Recognition of a nuclear transport factor 2 family protein by an antibody Fv

A surface that mixes exposed nonpolar atoms with charged side chains poses a double problem: a binder must cover the former without leaving the latter short of water or partners. The largely helical site considered here, on a nuclear transport factor 2 family protein from Acidobacteriota, was of this kind, with phenylalanine, methionine and glycine lying among arginines and glutamates. Nothing was measured at the bench; all structures and effects on binding were predicted by a model.

Target: MSESDNTKVVESIFANFGRGDVPGVLAALAEDVEWLIPGPSIIPYAGLRRGHEEVAQFFMALGGAVEFEQFEPREFVAQGDTIIVLGFERGRVRATEKVFDNPWAMRFQLRRRRVVSFRSYEDTAAVAAAFSPQ

Starting Fv: VH: EVQLVESGGVLVKPGGSLKLSCAASGFTLSKYQMSWVRQTPEKRLEWVATIDNQEGDEYYTDDVKGRFTVSRDNARNNLFLQMSHLRSEDTGIYYCSRWWIFVGLEFWGRGTTLTVSS VL: DIQMTQSPTSLSVSVGETVTITCRISENIYYALAWYQQKEGKSPQLLVYAASKLEDGVPSRFSGSGSGTQYSLKINSLQSEDFGNYYCQHDLGPVHTFGGGTKVEIK

This is the structural model for those sequences.
Amino acid sequence: MSESDNTKVVESIFANFGRGDVPGVLAALAEDVEWLIPGPSIIPYAGLRRGHEEVAQFFMALGGAVEFEQFEPREFVAQGDTIIVLGFERGRVRATEKVFDNPWAMRFQLRRRRVVSFRSYEDTAAVAAAFSPQ
Amino acid sequence: EVQLVESGGVLVKPGGSLKLSCAASGFTLSKYQMSWVRQTPEKRLEWVATIDNQEGDEYYTDDVKGRFTVSRDNARNNLFLQMSHLRSEDTGIYYCSRWWIFVGLEFWGRGTTLTVSS
Amino acid sequence: DIQMTQSPTSLSVSVGETVTITCRISENIYYALAWYQQKEGKSPQLLVYAASKLEDGVPSRFSGSGSGTQYSLKINSLQSEDFGNYYCQHDLGPVHTFGGGTKVEIK
């Protein structure tokens, strides 16, 4: 697979996420995908998920917990079968009404035009603080 | 505090045109995706159109493509539905609603009634 | 083309009874299903999202369940304020398809 082909797959994931198209996101993922969002348990959508069912549950948990005011993939870096996307998000936590600013990097590993591994790197302290009632 | 107030529904003859408005308050309309949903006389709910936040993409049910246009005026916090070539099956109560991704249509207006009849 | 079939079309029930409304979808929608209540003369209101999560302020006698292509809304010990119309809806992106509705009315 070319780096350009892999970049298009990852771009489609963000486009489908932005319109809430869960089947479209899952179609780009291997059936046994590993999907990791870091953070402490106060962040209800954090954790490791495996396979389409658990990834779908992640998106539902995210939507129920956070309203995004801004979600911007900004820079795509490709090396072989790995795509790194640098971006930014501003979210409001539904339960606390607190806002967080979260610069992030997302690592996608692909095989045969499917994501086999995803991991987010982000400011979990900022996100966790927004989920705190205090 | 979130309020959506639709207006502009009237009696129109088949083939006619009409523009519906939705006044939003309690939030900045440009930050949200907004939808039009209609309710038929038989009480069915039918999605009509969605416009994404800012000047984004417009989405329409097949039934209204080429006849209806959704738009907004961010400065006045208003959403619009421009309708043309109206048919009797367009009769119903038209609601505007704020969509919350992965959750649903969380806030609904009061509705405005359109009747298409000769 | 996602098809949604909601059943029953209507129910005639008494206060205190348990009601179940079912929504079948032609494709797996991965919990992207919402339930709405519409009381006579009012706008629809969101009850349940993500198949099983209650919107804030919704009484615990309401519950949603299901997965894949079949989902249900259950009202335990129905109260007088629960009469009205109920709709399921898949929430897959900017396109919103609704079920045909279920009228729940007093016997």
């Amino acid at each position: 697979m070319s780096e350009s082909d892999n970049t298009k797959v990852v771009e489609s994931i963000f486009a489908n996420f932005g319109r809430g198209d869960v089947p479209g996101v899952l179609a780009a993922l291997a059936e046994d995908v590993e999907w990791l969002i870091p953070g402490p348990s106060i962040i209800p959508y954090a954790g490791l998920r495996r396979g389409h069912e658990e990834v779908a549950q992640f998106f539902m948990a995210l939507g129920g917990a956070v309203e995004f005011e801004q979600f911007e993939p900004r820079e795509f870096v490709a090396q072989g079968d790995t795509i790194i996307v640098l971006g930014f998000e501003r979210g409001r936590v539904r339960a606390t009404e607190k806002v967080f600013d979260n610069p992030w990097a997302m690592r996608f590993q692909l095989r045969r035009r499917r994501v086999v591994s995803f991991r987010s790197y982000e400011d979990t302290a900022a996100v966790a603080a927004a989920f705190s009632p205090q | 505090e979130v309020q959506l107030v639709e207006s502009g529904g009237v009696l129109v003859k088949p083939g006619g045109s009409l523009k519906l408005s939705c006044a939003a308050s309690g939030f900045t309309l440009s930050k949200y995706q907004m939808s039009w949903v209609r309710q038929t006389p038989e009480k069915r709910l039918e999605w009509v159109a969605t416009i994404d936040n800012q000047e984004g993409d417009e989405y329409y049910t097949d039934d209204v493509k080429g006849r209806f246009t959704v738009s907004r005026d961010n400065a006045r916090n208003n959403l619009f539905l421009q309708m043309s070539h109206l048919r009797s099956e367009d009769t119903g109560i038209y609601y505007c609603s704020r969509w919350w991704i992965f959750v649903g249509l969380e806030f609904w207006g009061r509705g405005t009634t359109l009747t298409v009849s000769s | 083309d996602i098809q949604m079939t909601q059943s029953p079309t209507s129910l005639s029930v008494s206060v205190g009874e348990t009601v179940t409304i079912t929504c079948r979808i032609s494709e797996n929608i991965y919990y992207a299903l919402a339930w709405y209540q519409q009381k006579e003369g009012k706008s629809p209101q969101l009850l349940v999202y993500a198949a099983s999560k209650l919107e804030d302020g919704v009484p615990s006698r309401f519950s949603g369940s299901g997965s894949g292509t079949q989902y249900s809304l259950k009202i335990n010990s129905l109260q007088s304020e629960d009469f009205g119309n109920y709709y399921c809806q898949h929430d897959l992106g900017p396109v919103h398809t609704f079920g045909g509705g279920t009228k729940v009315e007093i016997k």

Numbering runs sequentially along each chain, not by an antibody convention. Each mutant was compared with the parent sequence, the best design up to that point.

With heavy-chain V103L and light-chain Y49F/P94N, the complex was predicted to form less readily. Heavy-chain Leu103 gained packing on target Arg94, but light-chain positions 49 and 94 lost their hold on target Gly64 and Arg19. Heavy-chain Phe102 also slipped from target Phe17 and Gly20, suggesting a disturbance beyond the replaced residues.

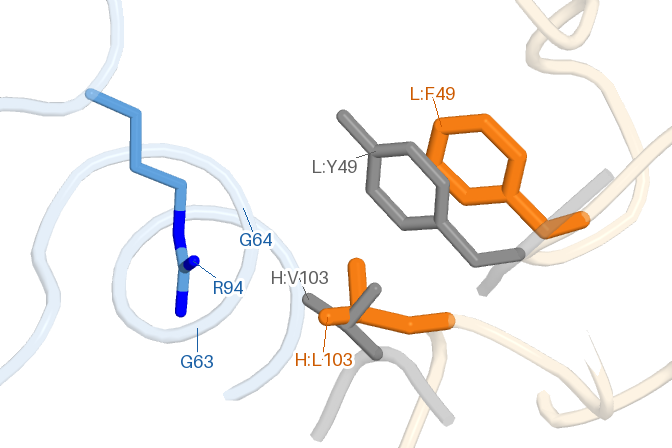
Heavy-chain V103L and light-chain Y49F near target Gly63, Gly64 and Arg94, with old side chains gray, new ones orange and target residues blue. Dashes in these pictures mark polar contacts in a single prediction; the discussion ignores those that don't recur across predictions.

Carrying heavy-chain F102M and light-chain A50V/L92N, the Fv was expected to bind far less readily. Heavy-chain Phe102 had lain against target Phe17, Gly20, Val22, Phe59, Met60 and Gly63. Flexible methionine may have filled that nonpolar patch poorly, but the complex could not be modelled reliably, leaving the cause open.

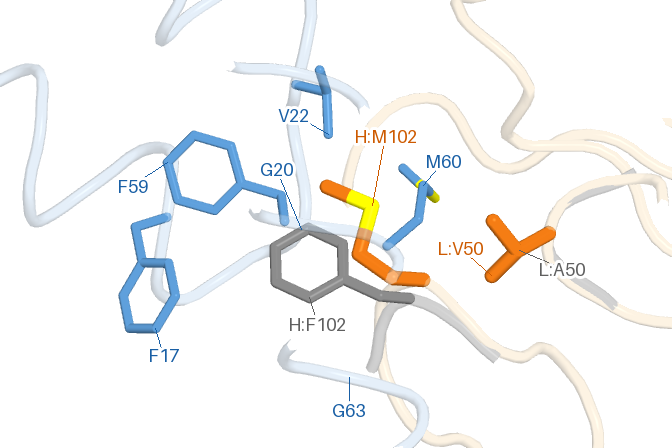
Heavy-chain F102M and light-chain A50V, laid onto the parent pose, near target Phe17, Val22, Phe59 and Met60.

The heavy-chain Y32V/F102I/V103R replacements severely compromised predicted affinity. They removed both the central ring and the hydrogen bond from heavy-chain Tyr32 to target Glu67, while placing a positive charge near target Arg94. No dependable structure emerged to separate these liabilities.

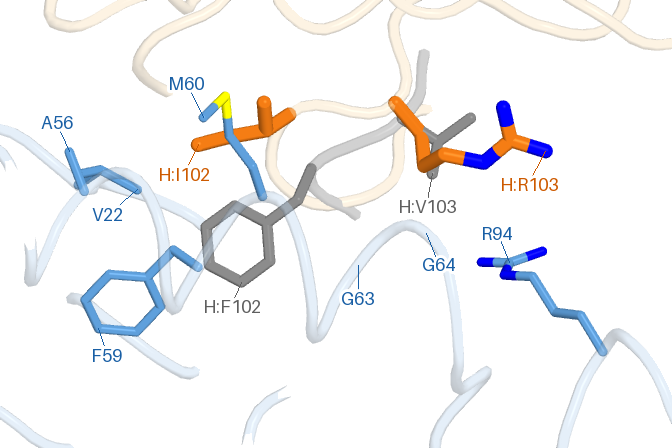
Heavy-chain F102I/V103R near target Phe59, Met60, Gly63 and Arg94.

For heavy-chain V103E with light-chain Y31F/A50M, much weaker binding was computed. Light-chain Tyr31 had donated a hydrogen bond to target Glu53, which phenylalanine cannot do, and light-chain Ala50 had rested on target Met60, perhaps leaving little room for a longer side chain. The new geometry was uncertain.

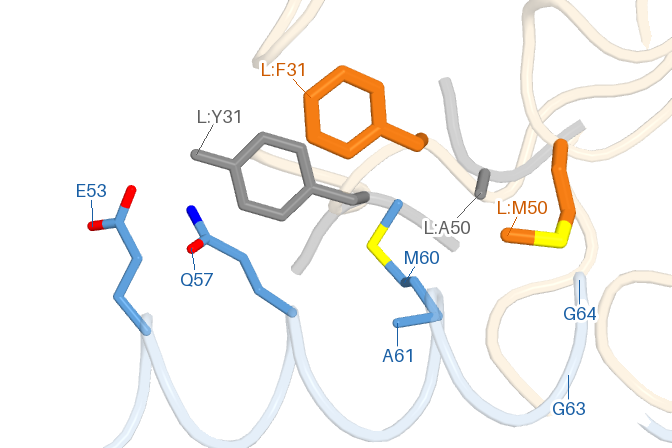
Light-chain Y31F/A50M near target Glu53, Gln57 and Met60.

Given heavy-chain R98G and light-chain Y30R, the complex was predicted to form far less readily. Light-chain Tyr30 had covered target Leu26 and Ala56, nonpolar partners ill suited to a charge. Heavy-chain Arg98 had only grazed target Glu67, though glycine might have loosened its loop. Both explanations were tentative, as the Fv could not be placed with confidence.

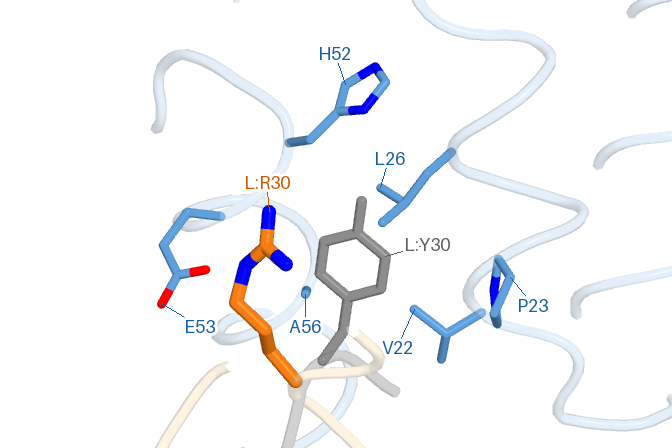
Light-chain Y30R, laid onto the parent pose, near target Leu26, Glu53 and Ala56.

The mutant bearing heavy-chain F102W and light-chain Y30N/L92F was expected to bind much less readily and had no settled orientation. Larger rings may have crowded the patch around target Val22 and Pro23, while asparagine offered less surface to target Leu26. Aromatic character at heavy-chain position 102 was not enough in this combination.

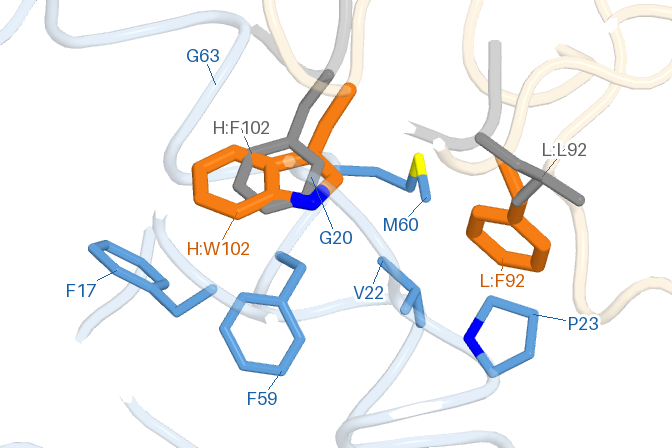
Heavy-chain F102W and light-chain L92F near target Phe17, Val22, Pro23 and Met60.

The light-chain A50D/L92Y pair sharply reduced predicted affinity. The original residues had made nonpolar contacts with target Met60 and Pro23. A carboxylate beside methionine would shed water without gaining a partner, and tyrosine may have been too bulky, although no trustworthy structure supported either inference.

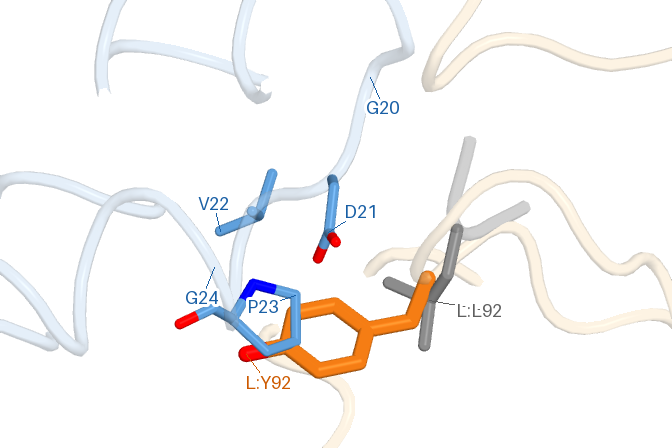
Light-chain L92Y, laid onto the parent pose, near target Gly20, Val22 and Pro23.

Calculations for heavy-chain Y32R/I101V with light-chain Y31P gave far weaker binding. The tyrosines had hydrogen-bonded to target Glu67 and Glu53, and the isoleucine had packed on target Gly20. Arginine could in principle pair with Glu67, but proline offered Glu53 no donor and might have distorted its loop. The binding geometry remained unresolved.

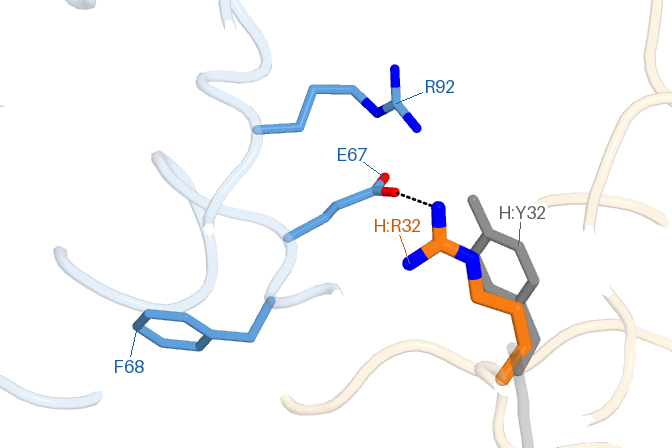
Heavy-chain Y32R near target Glu67, Phe68 and Arg92.

With light-chain A32W/P94W, the complex was expected to form much less readily. Compact residues against target Met60 and Arg19 had given way to the largest side chain. Crowding was a plausible cause, but the model offered no credible arrangement to examine.

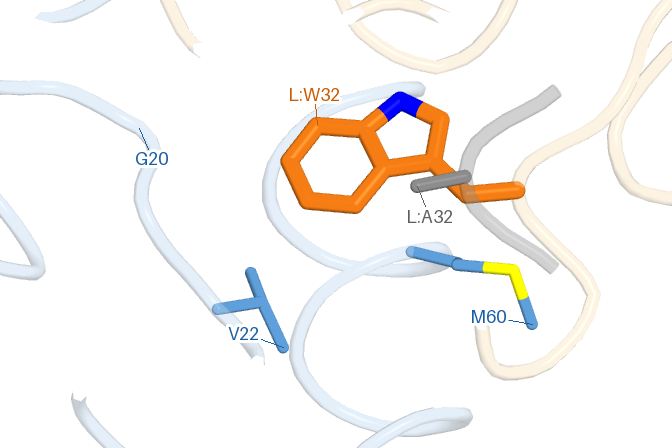
Light-chain A32W near target Gly20, Val22 and Met60.

Carrying heavy-chain W99N/W100T, the Fv was predicted to bind more readily. The tryptophans had packed on target Arg19, Glu67 and Arg94, whereas their successors made little contact. Heavy-chain Ile101 now packed on Arg19, and heavy-chain Gln33 hydrogen-bonded to its backbone. Removing bulk may have let the loop settle among these charged residues. This mutant became the parent sequence.

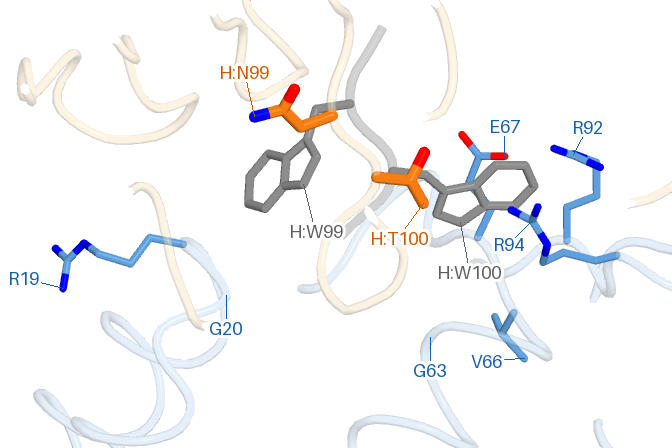
Heavy-chain W99N/W100T near target Arg19, Glu67 and Arg94.

The heavy-chain K31N/T100R replacements left predicted affinity about the same. Heavy-chain Arg100 hydrogen-bonded to the backbone of target Gly63 and Gly64 and packed on target Arg94, but the proximity of like charges may have cancelled the benefit. Heavy-chain position 31 made no stable contact in either form. The parent sequence was retained.

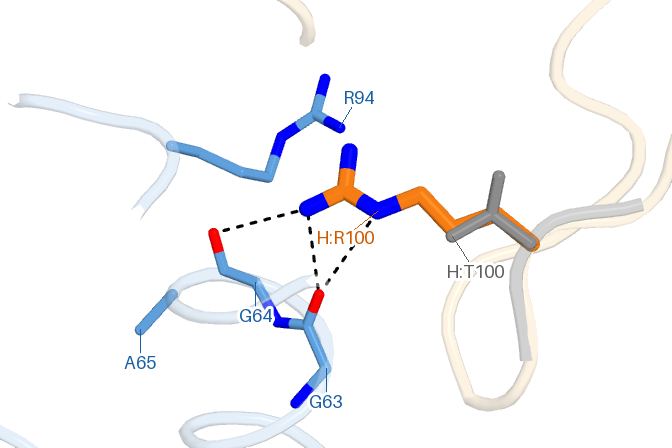
Heavy-chain T100R near target Gly63, Gly64 and Arg94.

For light-chain N28S/A50P/P94I, much weaker binding was computed, with no reliable placement. Light-chain Asn28 and Pro94 had only brushed the target, whereas light-chain Ala50 packed on target Met60. Moving proline out of one loop and into another may have altered the shape of both.

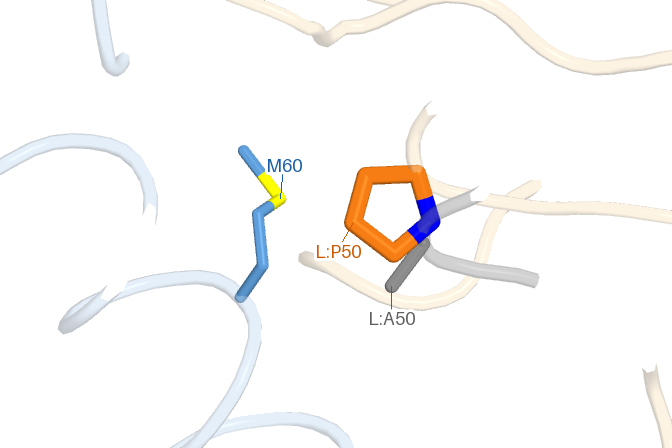
Light-chain A50P beside target Met60.

Given heavy-chain K31N/Q54Y/I101L, the complex was predicted to form more readily. Heavy-chain Leu101 exchanged the isoleucine's contacts with target Arg19 and Gly20 for packing on target Phe17, perhaps because branching farther from the backbone suited that approach. Heavy-chain Asn31 met target Glu69, while position 54 of that chain left target Gly18 and grazed target Ala15. All three replacements were carried forward, their separate contributions unknown.

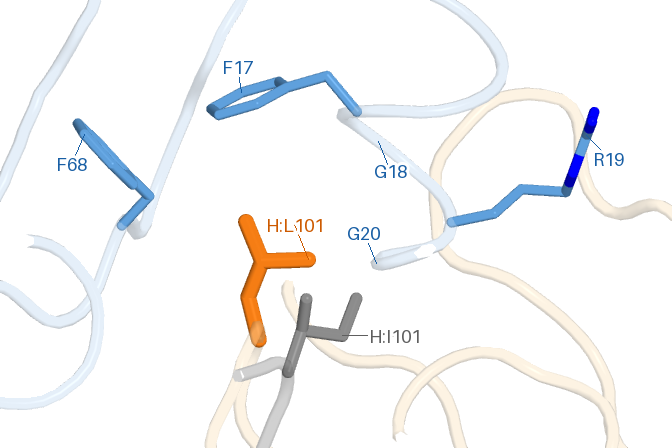
Heavy-chain I101L near target Phe17, Arg19 and Gly20.

The mutant bearing heavy-chain N31S/T100S and light-chain L92V was expected to bind more readily. Light-chain Val92 packed on target Pro23, a contact the leucine had by then lost, while the serines gave up packing on target Glu69 and Glu67. Heavy-chain Tyr59 gained a hydrogen bond to target Arg19 and heavy-chain Val103 settled on target Gly63, although light-chain Glu55 lost its salt bridge to target Arg94. Smaller side chains possibly allowed a closer fit, and this became the parent sequence.

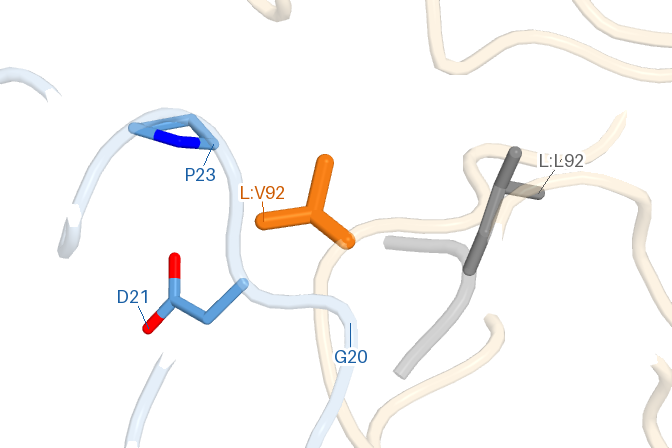
Light-chain L92V near target Gly20, Asp21 and Pro23.

Heavy-chain Y32H with light-chain D91N essentially spared predicted affinity. The histidine kept the packing on target Glu67 without the tyrosine's hydrogen bond, suggesting that this bond was dispensable here. Light-chain position 91 stayed marginal to target Gly20. Neither replacement was kept.

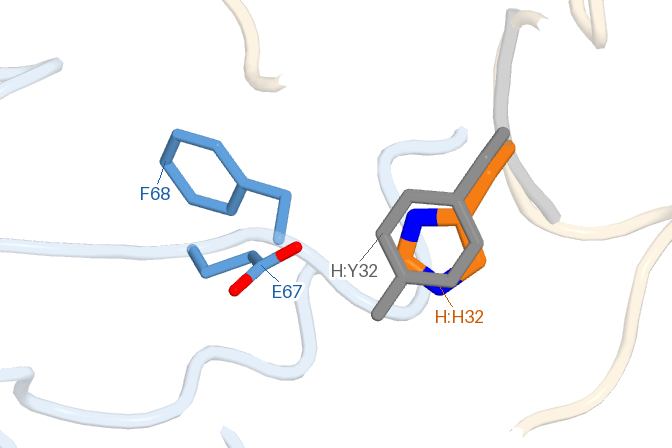
Heavy-chain Y32H near target Glu67 and Phe68.

Calculations for heavy-chain D52Y/N53S/V103L gave weaker binding. Heavy-chain Tyr52 merely packed on target Arg19, where aspartate had formed a salt bridge. Target Glu67 gained a hydrogen bond from heavy-chain Ser100 but lost its hydrogen bond to Tyr32 and salt bridge to Arg98 of that chain. Heavy-chain Leu103 again reached target Arg94, but added packing apparently did not repay the lost charge pairs.

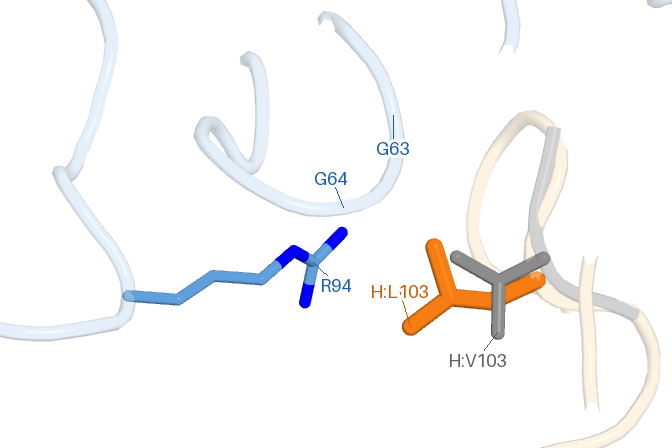
Heavy-chain V103L near target Gly63, Gly64 and Arg94.

With heavy-chain E106W and light-chain I29E/Y30N, the complex was predicted to form far less readily. The tryptophan traded a salt bridge with target Arg94 for packing, the asparagine abandoned target Leu26 and Ala56, and the new glutamate scarcely reached target Pro23. Heavy-chain Leu101 and Phe102 also lost contact with target Phe17 and Gly63, respectively, so damage at the edges seemed to spread inward.

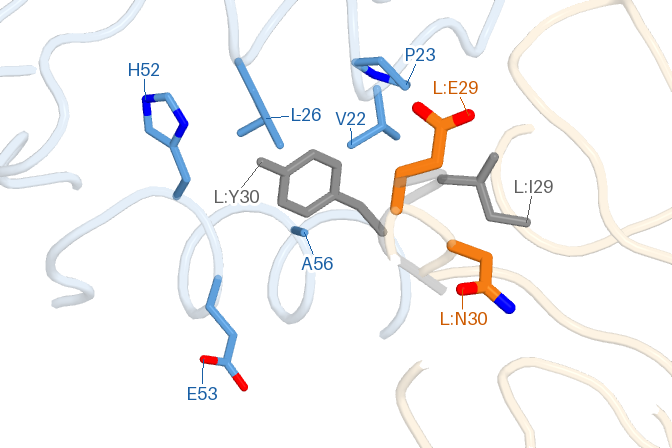
Light-chain I29E/Y30N near target Pro23, Leu26 and Ala56.

The best design thus differed from the start by heavy-chain K31S/Q54Y/W99N/W100S/I101L and light-chain L92V. Its interface was modelled with confidence, and its predicted binding was far better.

Final Fv: VH: EVQLVESGGVLVKPGGSLKLSCAASGFTLSSYQMSWVRQTPEKRLEWVATIDNYEGDEYYTDDVKGRFTVSRDNARNNLFLQMSHLRSEDTGIYYCSRNSLFVGLEFWGRGTTLTVSS VL: DIQMTQSPTSLSVSVGETVTITCRISENIYYALAWYQQKEGKSPQLLVYAASKLEDGVPSRFSGSGSGTQYSLKINSLQSEDFGNYYCQHDVGPVHTFGGGTKVEIK

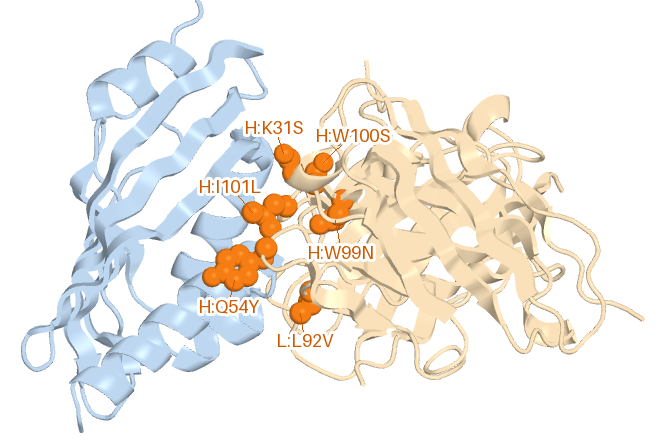
The final complex, with the target pale blue, the Fv pale orange and side chains that differ from the start as orange spheres.

The predictions favored a closely fitted nonpolar center. Heavy-chain Phe102 covered the patch around target Phe17, Val22, Phe59 and Met60, flanked by heavy-chain Leu101 and Val103. The light chain supplied Tyr30 for target Leu26 and Ala56, Tyr31 for hydrogen bonds to target Glu53 and Gln57, small Ala50 against target Met60, and Val92 against target Pro23. Around this center they favored complementary charges: heavy-chain Asp52 and Asp57 for target Arg19, heavy-chain Arg98 for target Glu67, and heavy-chain Glu106 for target Arg94. Small polar residues were preferred to tryptophans at heavy-chain positions 99 and 100.

The predictions argued against replacing heavy-chain Phe102 or light-chain Tyr30 and Tyr31, enlarging the light-chain alanines beside target Met60, and trading salt bridges for aromatic packing. Because every mutant combined replacements, these preferences described patterns across mutants and were not established for any residue alone.